# An antibody Fv against a helical face of corrinoid adenosyltransferase

The target was a bacterial corrinoid adenosyltransferase, possibly a single domain of the protein. Its binding site lay on helices where charged side chains surround a patch of valine, leucine and tyrosine. All structures and binding outcomes here were computed, and none was measured.

Target: MFKVYTKQGDNGFTLLPKISKKISKSDLVFEVLGTFDELGVCLGFLHTARLNDVKKVSIEVQKDLLSLGSLIISQGKISDATRKNWEKRVKELEEVIDYFQAKTDSIQSFILPGGCRESAFLHLSRVTCRRLERLVVRYIKKKKDMVFVVKYLNRLSDLLFVMARYVNKKLGFKDLIWENKA

Starting Fv: VH: QVQLVQSGAEVKKPGASVKVSCKASGYIFIKHNISWVRQAPGQGIEWMGWISPSFYLTNYAQKVQGRVTMTTDRSTSTAYMDLRSLRSDDTAVYYCARLPYSRSDSDDEEEYEDVWGQGTTVTVSS VL: DVVMTQSPLSLPVTLGQPASISCRSSQSLVRSNGNMLLNWFQQRPGQSPRRLIYKASNRDSGVPDRFSGSGSGTDFTLKISRVEAEDVGFYYCMQTYGLTSTFGGGTKVEIK

Structure prediction before any mutation:
Amino acid sequence: MFKVYTKQGDNGFTLLPKISKKISKSDLVFEVLGTFDELGVCLGFLHTARLNDVKKVSIEVQKDLLSLGSLIISQGKISDATRKNWEKRVKELEEVIDYFQAKTDSIQSFILPGGCRESAFLHLSRVTCRRLERLVVRYIKKKKDMVFVVKYLNRLSDLLFVMARYVNKKLGFKDLIWENKA
Amino acid sequence: QVQLVQSGAEVKKPGASVKVSCKASGYIFIKHNISWVRQAPGQGIEWMGWISPSFYLTNYAQKVQGRVTMTTDRSTSTAYMDLRSLRSDDTAVYYCARLPYSRSDSDDEEEYEDVWGQGTTVTVSS
Amino acid sequence: DVVMTQSPLSLPVTLGQPASISCRSSQSLVRSNGNMLLNWFQQRPGQSPRRLIYKASNRDSGVPDRFSGSGSGTDFTLKISRVEAEDVGFYYCMQTYGLTSTFGGGTKVEIK
């Protein structure tokens, strides 16, 4: 079985070079919080989604994002219990990904984002989530007790991708396939 | 102690509905799915579906798709199975169960023991 | 849905002798991590089912070591090395590979 998530981003590193240090930590925290808020707003468009499972998952993810935003700005050390609870939540996201993946066709190519309205908003949310992930990686740097936030966002972007494919299939829209030239 | 306690036996006429409850105790309700199965007299076990309390997701067997609704109430740690448009072949003992499924690619996923309700006999007679 | 085929349907055994139950799936139950998502359940007369084996070969807590599971891909076996009187009942395999779970048809184990 082919799985959408790969866990390669779980450790807070990307394959991309280090980003510029021009933004101060206080300025960066405002970018992080603003992007958490922006992602939550993007997911809000799904409250009127025509598929109930998509709406329900989006609402629960919005609640998670509020909690994570609060945690990431806290000054104290994250307790082991809190970290383990969020590690479990990441596993729950993997199960939700499997739920939607099983209801879509297998695709081994890149797709062009689009289709129905819900799919477009899910793709918008996905790319916003990827930007937030990069910001969080820069913000936490080497703080190992907050790596679970990066793991969550990494899985969330995978979830949003598979949900976008799911809504297109269920609502009768086709995903457009793009073949990689490499 | 982890327990699933189901509502009592029901006698229904064809065309009616039945709603079976399953109250969970002894564990964190939202951390585990609840599965529903049934067993007609003298027959094997038939899976009906599951519900995830964590994200309110459901998945139903095709045979009952369109007639079943599974819900949960997090505040009372209770799962419900509502089966509509009853027919005589819906006569069965209905069970709820916490069935730990390892669907993750992680090898460190913890396995939990299964827990079954005591069963609820539903009789549909004309 | 994945079809699960059990054999035999009825298995009369002599106390103290081994018993073997087969289960075959219509498709592979192997996940990418190598886990085989096949379970074995026991249902004693008048009782709810109870899981004996998960992931094809792992015994649940409290399950006697006379029960063992094995198999690969699509073919799975439950063995009871020495049947005891309390082992009377029905045995079911169940796959959890897909979103829809399915049970085998069951095997009645009884003492002859």
């Amino acid at each position: 079985m082919f799985k959408v998530y790969t866990k390669q981003g779980d450790n807070g590193f990307t394959l991309l070079p280090k980003i510029s240090k021009k933004i101060s930590k206080s300025d960066l925290v405002f970018e992080v919080l603003g992007t958490f808020d922006e992602l939550g707003v993007c997911l809000g468009f799904l409250h009127t989604a025509r598929l109930n499972d998509v709406k329900k998952v989006s609402i629960e993810v919005q609640k998670d994002l509020l909690s994570l935003g609060s945690l990431i700005i806290s000054q104290g050390k994250i307790s082991d219990a809190t970290r383990k609870n969020w590690e479990k939540r990441v596993k729950e996201l993997e199960e939700v990904i499997d739920y939607f993946q099983a209801k879509t066709d297998s695709i081994q190519s890149f797709i062009l984002p689009g289709g129905c309205r819900e799919s477009a908003f899910l793709h918008l949310s996905r790319v916003t989530c990827r930007r937030l992930e990069r910001l969080v990686v820069r913000y936490i740097k080497k703080k190992k007790d907050m790596v679970f936030v990066v793991k969550y966002l990494n899985r969330l972007s995978d979830l949003l991708f598979v949900m976008a494919r799911y809504v297109n299939k269920k609502l009768g829209f086709k995903d457009l396939i793009w073949e990689n030239k490499a | 102690q982890v327990q699933l306690v189901q509502s009592g036996a029901e006698v229904k006429k064809p065309g009616a509905s039945v709603k079976v409850s399953c109250k969970a105790s002894g564990y964190i309700f939202i951390k585990h799915n609840i599965s529903w199965v049934r067993q007609a007299p003298g027959q094997g076990i038939e899976w009906m579906g599951w519900i995830s309390p964590s994200f309110y997701l459901t998945n139903y067997a095709q045979k009952v798709q369109g007639r079943v609704t599974m819900t949960t109430d997090r505040s009372t740690s209770t799962a419900y199975m509502d089966l509509r448009s009853l027919r005589s072949d819906d006569t069965a003992v209905y069970y709820c169960a916490r069935l730990p499924y390892s669907r993750s690619d992680s090898d460190d996923e913890e396995e939990y023991e299964d827990v079954w309700g005591q069963g609820t006999t539903v009789t549909v007679s004309s | 849905d994945v079809v699960m085929t059990q054999s035999p349907l009825s298995l009369p055994v002599t106390l103290g002798q081994p018993a073997s139950i087969s289960c075959r799936s219509s498709q592979s139950l192997v996940r990418s991590n190598g886990n085989m998502l096949l379970n074995w359940f026991q249902q004693r007369p008048g009782q709810s089912p109870r899981r004996l084996i998960y992931k094809a070969s792992n015994r649940d807590s409290g399950v006697p070591d006379r029960f063992s599971g094995s198999g690969s891909g699509t073919d799975f076996t439950l063995k009871i090395s020495r049947v005891e009187a309390e082992d009377v009942g029905f045995y079911y395999c169940m796959q959890t590979y897909g979103l829809t779970s399915t049970f085998g048809g069951g095997t009645k184990v009884e003492i002859k």

Binder residues are marked HC (heavy chain) or LC (light chain), and unmarked residues belong to the target. Numbering is sequential along each chain.

In the starting model, HC F55 and HC L57 of CDR-H2 covered the patch around V57 and V96, while HC W50 and LC L99 rested against Y99. Each mutant was built on the running best and compared with it.

## The heavy-chain loops along the E92 helix

The HC R103Y mutant looked like an improvement in predicted binding and became the running best. In CDR-H3, the arginine had only grazed D98, whereas the tyrosine lay against D98 and Y99 and hydrogen-bonded to the E95 backbone. HC S104 also gained contacts with E95 and D98, although HC K31 lost its hydrogen bond to N85. The ring probably helped seat the loop on the helix.

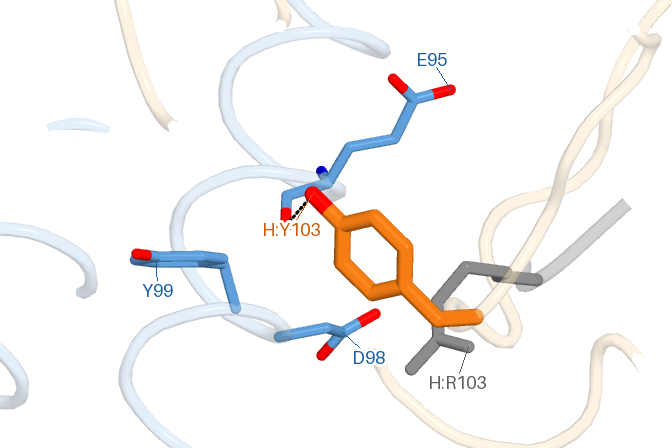
HC R103Y beside E95, D98 and Y99, with the old binder laid onto the new pose, the old side chain gray, the new one orange and target residues blue. Each close-up shows one of several predicted models, with close polar atoms joined by dashes; the text goes by what most predictions agree on, which may be fewer bonds.

Carrying HC S54A, the binder was predicted to attach far less firmly. The CDR-H2 serine had hydrogen-bonded to R89 and E92, which an alanine side chain cannot do. The mutant could not be placed reliably on the target, so the cause remained uncertain.

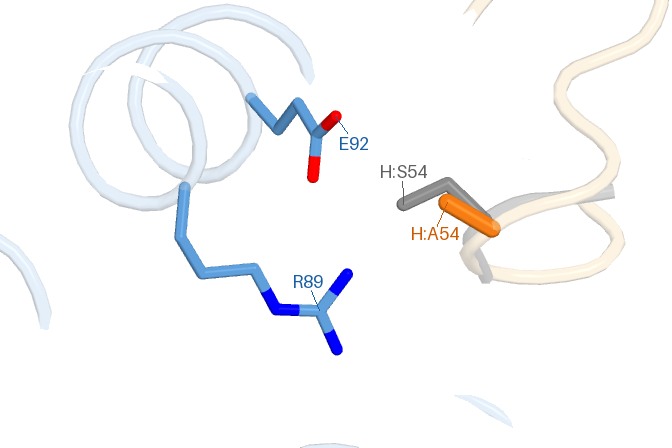
HC S54A with R89 and E92.

Under HC K31Q and HC S102K, predicted binding was better, and both were retained. In CDR-H1, HC 31 exchanged a salt bridge with E92 for packing against K88, while HC 102 made no persistent contact before or after. HC S54 lost its hydrogen bonds to R89 and E92 but gained one to R89 through its backbone. Removing a positive charge near K88 may have helped, although neither mutation was tested alone.

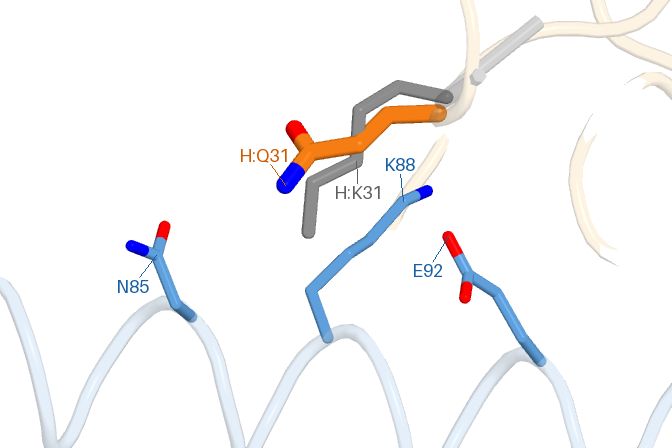
HC K31Q with N85, K88 and E92.

The mutant combining HC Y56R and HC Y103I was expected to associate less readily than the running best. HC R56 kept the CDR-H2 contact with K56 and added a salt bridge to E60. HC I103 still touched D98 and hydrogen-bonded to E95 through its own backbone, but lacked the ring's packing on E95 and Y99. HC S104 also slipped off E95. The lost packing may have outweighed the new ion pair.

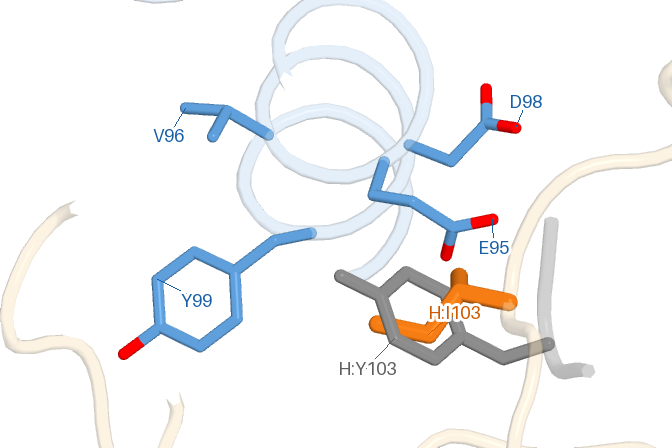
HC Y103I with E95, V96, D98 and Y99.

The HC Y101F mutant made no appreciable difference to predicted binding and was set aside. Neither ring held a lasting target contact from this CDR-H3 position, so removing the hydroxyl apparently cost nothing.

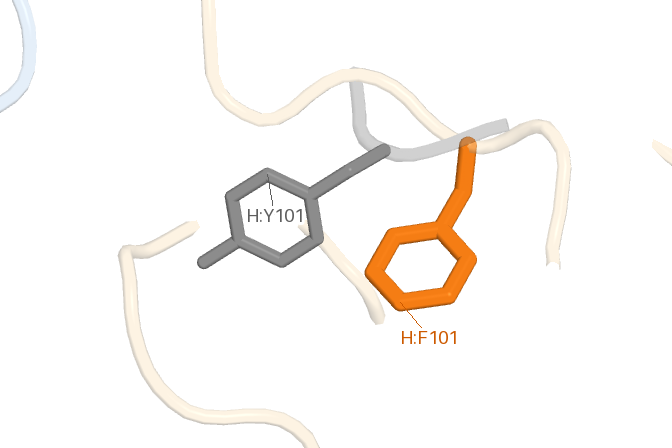
HC Y101F, with no target residue close enough to draw.

With HC I30T and HC S54G, the binder was predicted to attach about as firmly, and neither was kept. HC 30 only brushed E92 in both forms, and glycine preserved the backbone hydrogen bond to R89. HC Q31 gained a hydrogen bond to N85, while HC T58 lost one to Y99 and CDR-H3 loosened at E95. The serine hydroxyl thus seemed dispensable here.

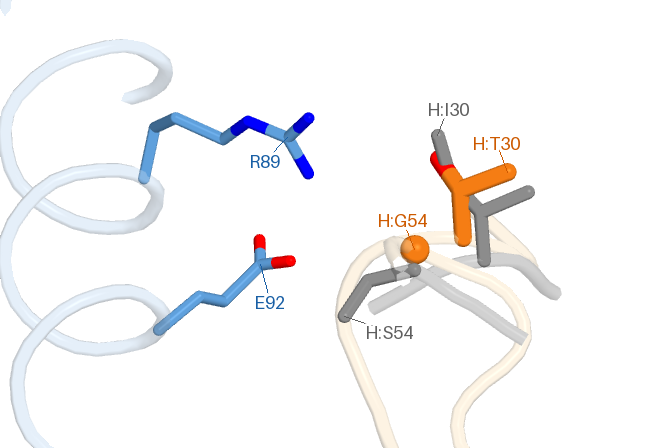
HC S54G and HC I30T with R89 and E92.

Under HC S54K, modelled binding was much worse. The lysine reached D64 to form a salt bridge, but pressed its positive charge close to R89 and lost the backbone hydrogen bond to it. HC F55 also lost contact with R89, and the hydrogen bonds from HC T58 and HC Y103 disappeared. Crowding and repulsion plausibly disturbed the loop.

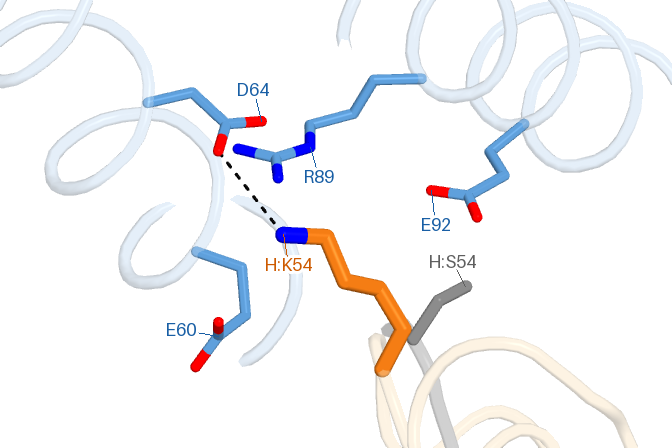
HC S54K with E60, D64, R89 and E92.

## CDR-H3 near K91 and CDR-H2 near R89

The HC E110D mutant was predicted to associate about as readily as the running best, which stood. The glutamate had no stable partner, and the shorter aspartate only skimmed K88 and K91 without forming a salt bridge.

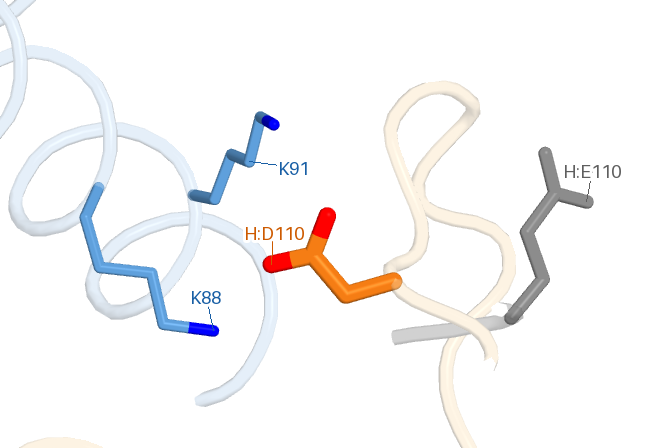
HC E110D with K88 and K91.

The HC S106N mutant appeared neutral in the predictions and was not retained. Serine had lain at the margin of K91 and E94, whereas asparagine hydrogen-bonded to E94. HC S54 also regained its hydrogen bonds to R89 and E92. Such polar contacts may gain little over contacts with water.

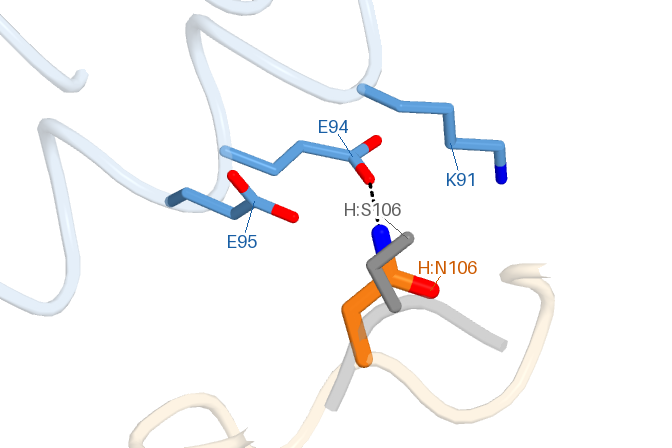
HC S106N with K91, E94 and E95.

Carrying HC S54T, the binder was expected to attach far less firmly. Threonine hydrogen-bonded to R89, but the backbone bond to that residue was lost, as was the bond from HC Y103 to E95. Its branched side chain may have fitted the loop poorly. Since serine and glycine were tolerated while alanine was not, neither size nor a hydroxyl alone explained this position.

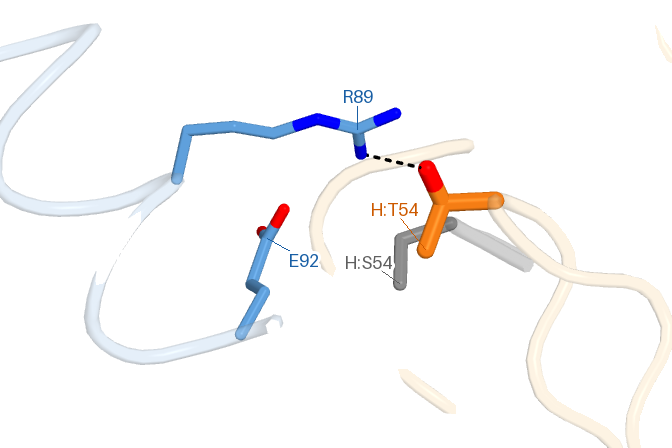
HC S54T with R89 and E92.

Under HC S54T, HC L57V, HC D105T and HC S106L together, predicted binding was far worse. No dependable pose emerged. HC L57 had covered D53, V57, V96 and Y99, which a shorter valine might reach less well, whereas HC D105 and HC S106 had been peripheral. HC S54T had already done badly alone, so the other mutations could not be judged.

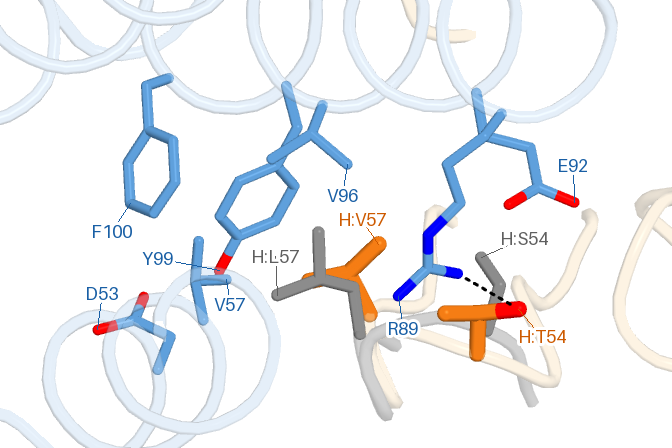
HC L57V and HC S54T with D53, V57, R89, E92, V96, Y99 and F100.

The mutant combining HC S54G, HC Y101F, HC S106P and HC Y112N was predicted to associate more readily and became the running best. HC G54 kept the backbone bond to R89, and neither HC P106 nor HC N112 held a target contact. HC F101, unlike the tyrosine, lay across K88, K91, E92 and E95, whose aliphatic stems can support a ring. HC K102 engaged E95, and HC Q31 moved from K88 to N85, while HC T58 and HC Y103 each lost a hydrogen bond. Because HC Y101F alone had been neutral, the accompanying mutations may have repositioned CDR-H3, but none could be credited individually.

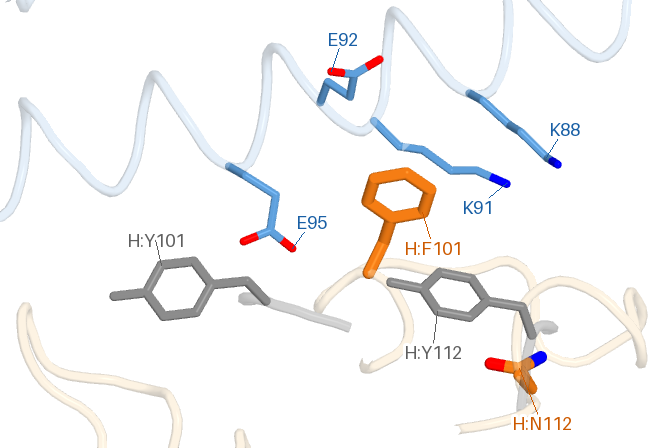
HC Y101F and HC Y112N with K88, K91, E92 and E95, the old binder laid onto the new pose.

The mutant with HC Q31E and HC F101V looked like a large step backward in predicted binding. HC E31 traded the N85 hydrogen bond for a salt bridge to K88, and HC V101 touched only E95. HC D108 replaced HC E111 as the partner of K91, while HC Y56 and HC K102 lost packing. Loss of the ring was a plausible cause, though it was not isolated.

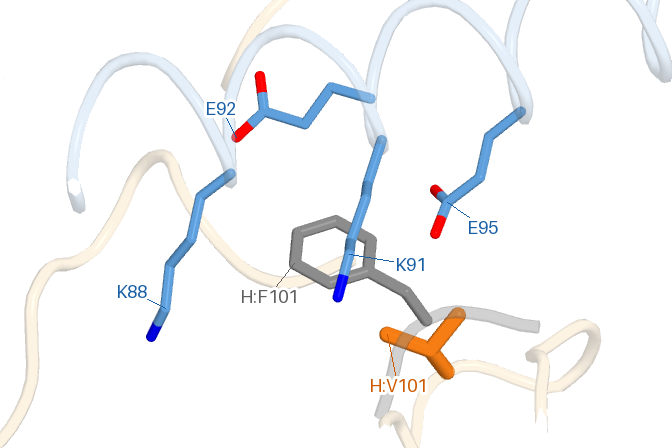
HC F101V with K88, K91, E92 and E95.

## CDR-L3 and CDR-H3 beside the target's lysines

Carrying LC L99D, the binder was predicted to attach more firmly, and the mutation was kept. The CDR-L3 leucine had rested on Y99, A102 and K103. Aspartate retained the A102 contact and formed a salt bridge with K103. HC N59 gained packing on Y99 and a hydrogen bond to K103, although HC F101 left E95. An acid probably suited this lysine-bearing edge better than a hydrocarbon.

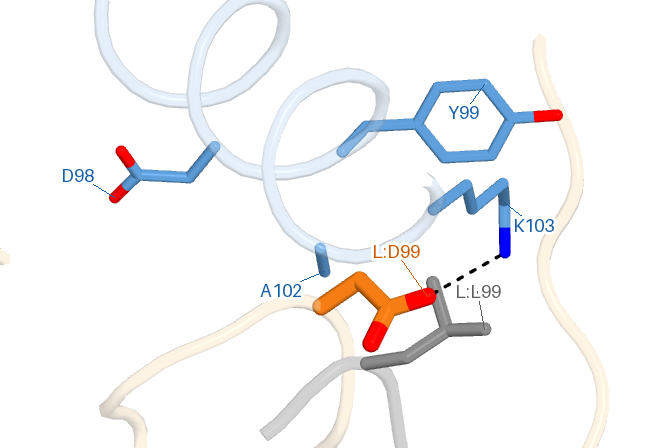
LC L99D with D98, Y99, A102 and K103.

Under HC F101H, computed binding was worse. Histidine hydrogen-bonded to the backbone of K91 and E95 and packed against both, but gave up K88 and E92. HC K102 also lost its hold on E95. In this pose, the larger nonpolar ring seemed the better fit.

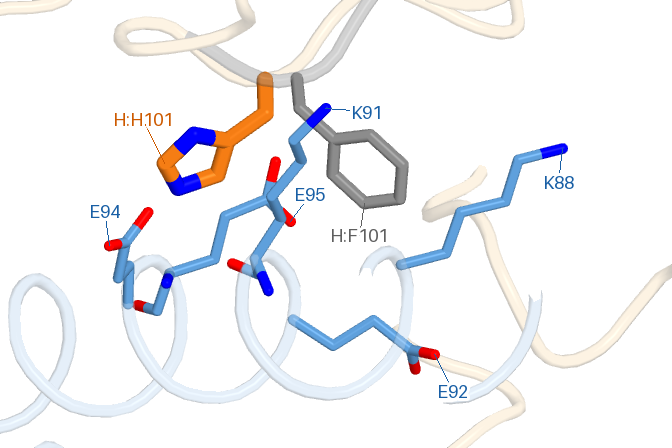
HC F101H with K88, K91, E92, E94 and E95.

The HC E111D mutant was expected to associate as readily as the running best and was not adopted. Glutamate had packed against K91 and paired with its charge, whereas aspartate paired with K88. One salt bridge apparently compensated for the other.

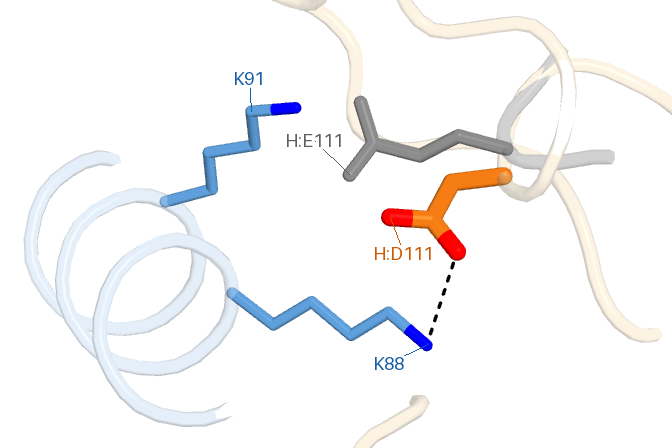
HC E111D with K88 and K91.

## The interface as a whole

The best design carried HC K31Q, HC S54G, HC Y101F, HC S102K, HC R103Y, HC S106P, HC Y112N and LC L99D. It was predicted to bind far better than the starting Fv, with a confidently modelled interface.

Final Fv: VH: QVQLVQSGAEVKKPGASVKVSCKASGYIFIQHNISWVRQAPGQGIEWMGWISPGFYLTNYAQKVQGRVTMTTDRSTSTAYMDLRSLRSDDTAVYYCARLPFKYSDPDDEEENEDVWGQGTTVTVSS VL: DVVMTQSPLSLPVTLGQPASISCRSSQSLVRSNGNMLLNWFQQRPGQSPRRLIYKASNRDSGVPDRFSGSGSGTDFTLKISRVEAEDVGFYYCMQTYGDTSTFGGGTKVEIK

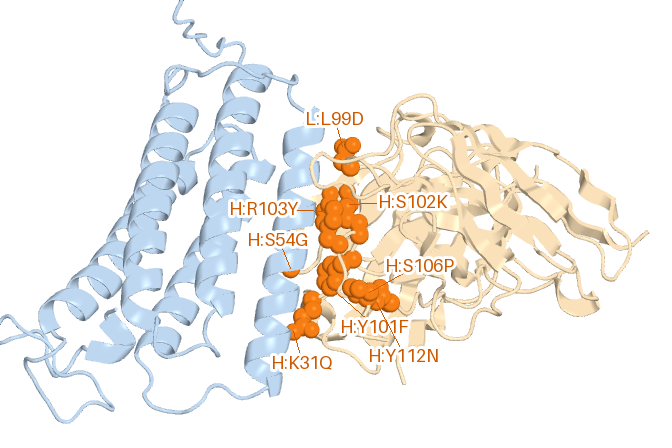
The final complex, with the target pale blue, the binder pale orange and side chains that differ from the start as orange spheres.

The predictions favored a nonpolar center, with HC F55 and HC L57 over V57 and V96 and HC W50 on Y99, although none of these was varied alone. They also favored aromatic rings along the helix: tyrosine at HC 103 against D98 and, with CDR-H3 suitably placed, phenylalanine at HC 101 across K88, K91 and E92. At the rim, aspartate at LC 99 suited K103. The final model also paired HC R74 with E60, HC K102 and LC R31 with D98, and HC E110 and HC E111 with K88 and K91, while HC Q31 hydrogen-bonded to N85.

Beside R89, the predictions favored glycine or serine at HC 54 and argued against alanine, threonine and lysine. They also disfavored giving up ring packing for polar contacts, since no mutant that made this trade was predicted to bind better.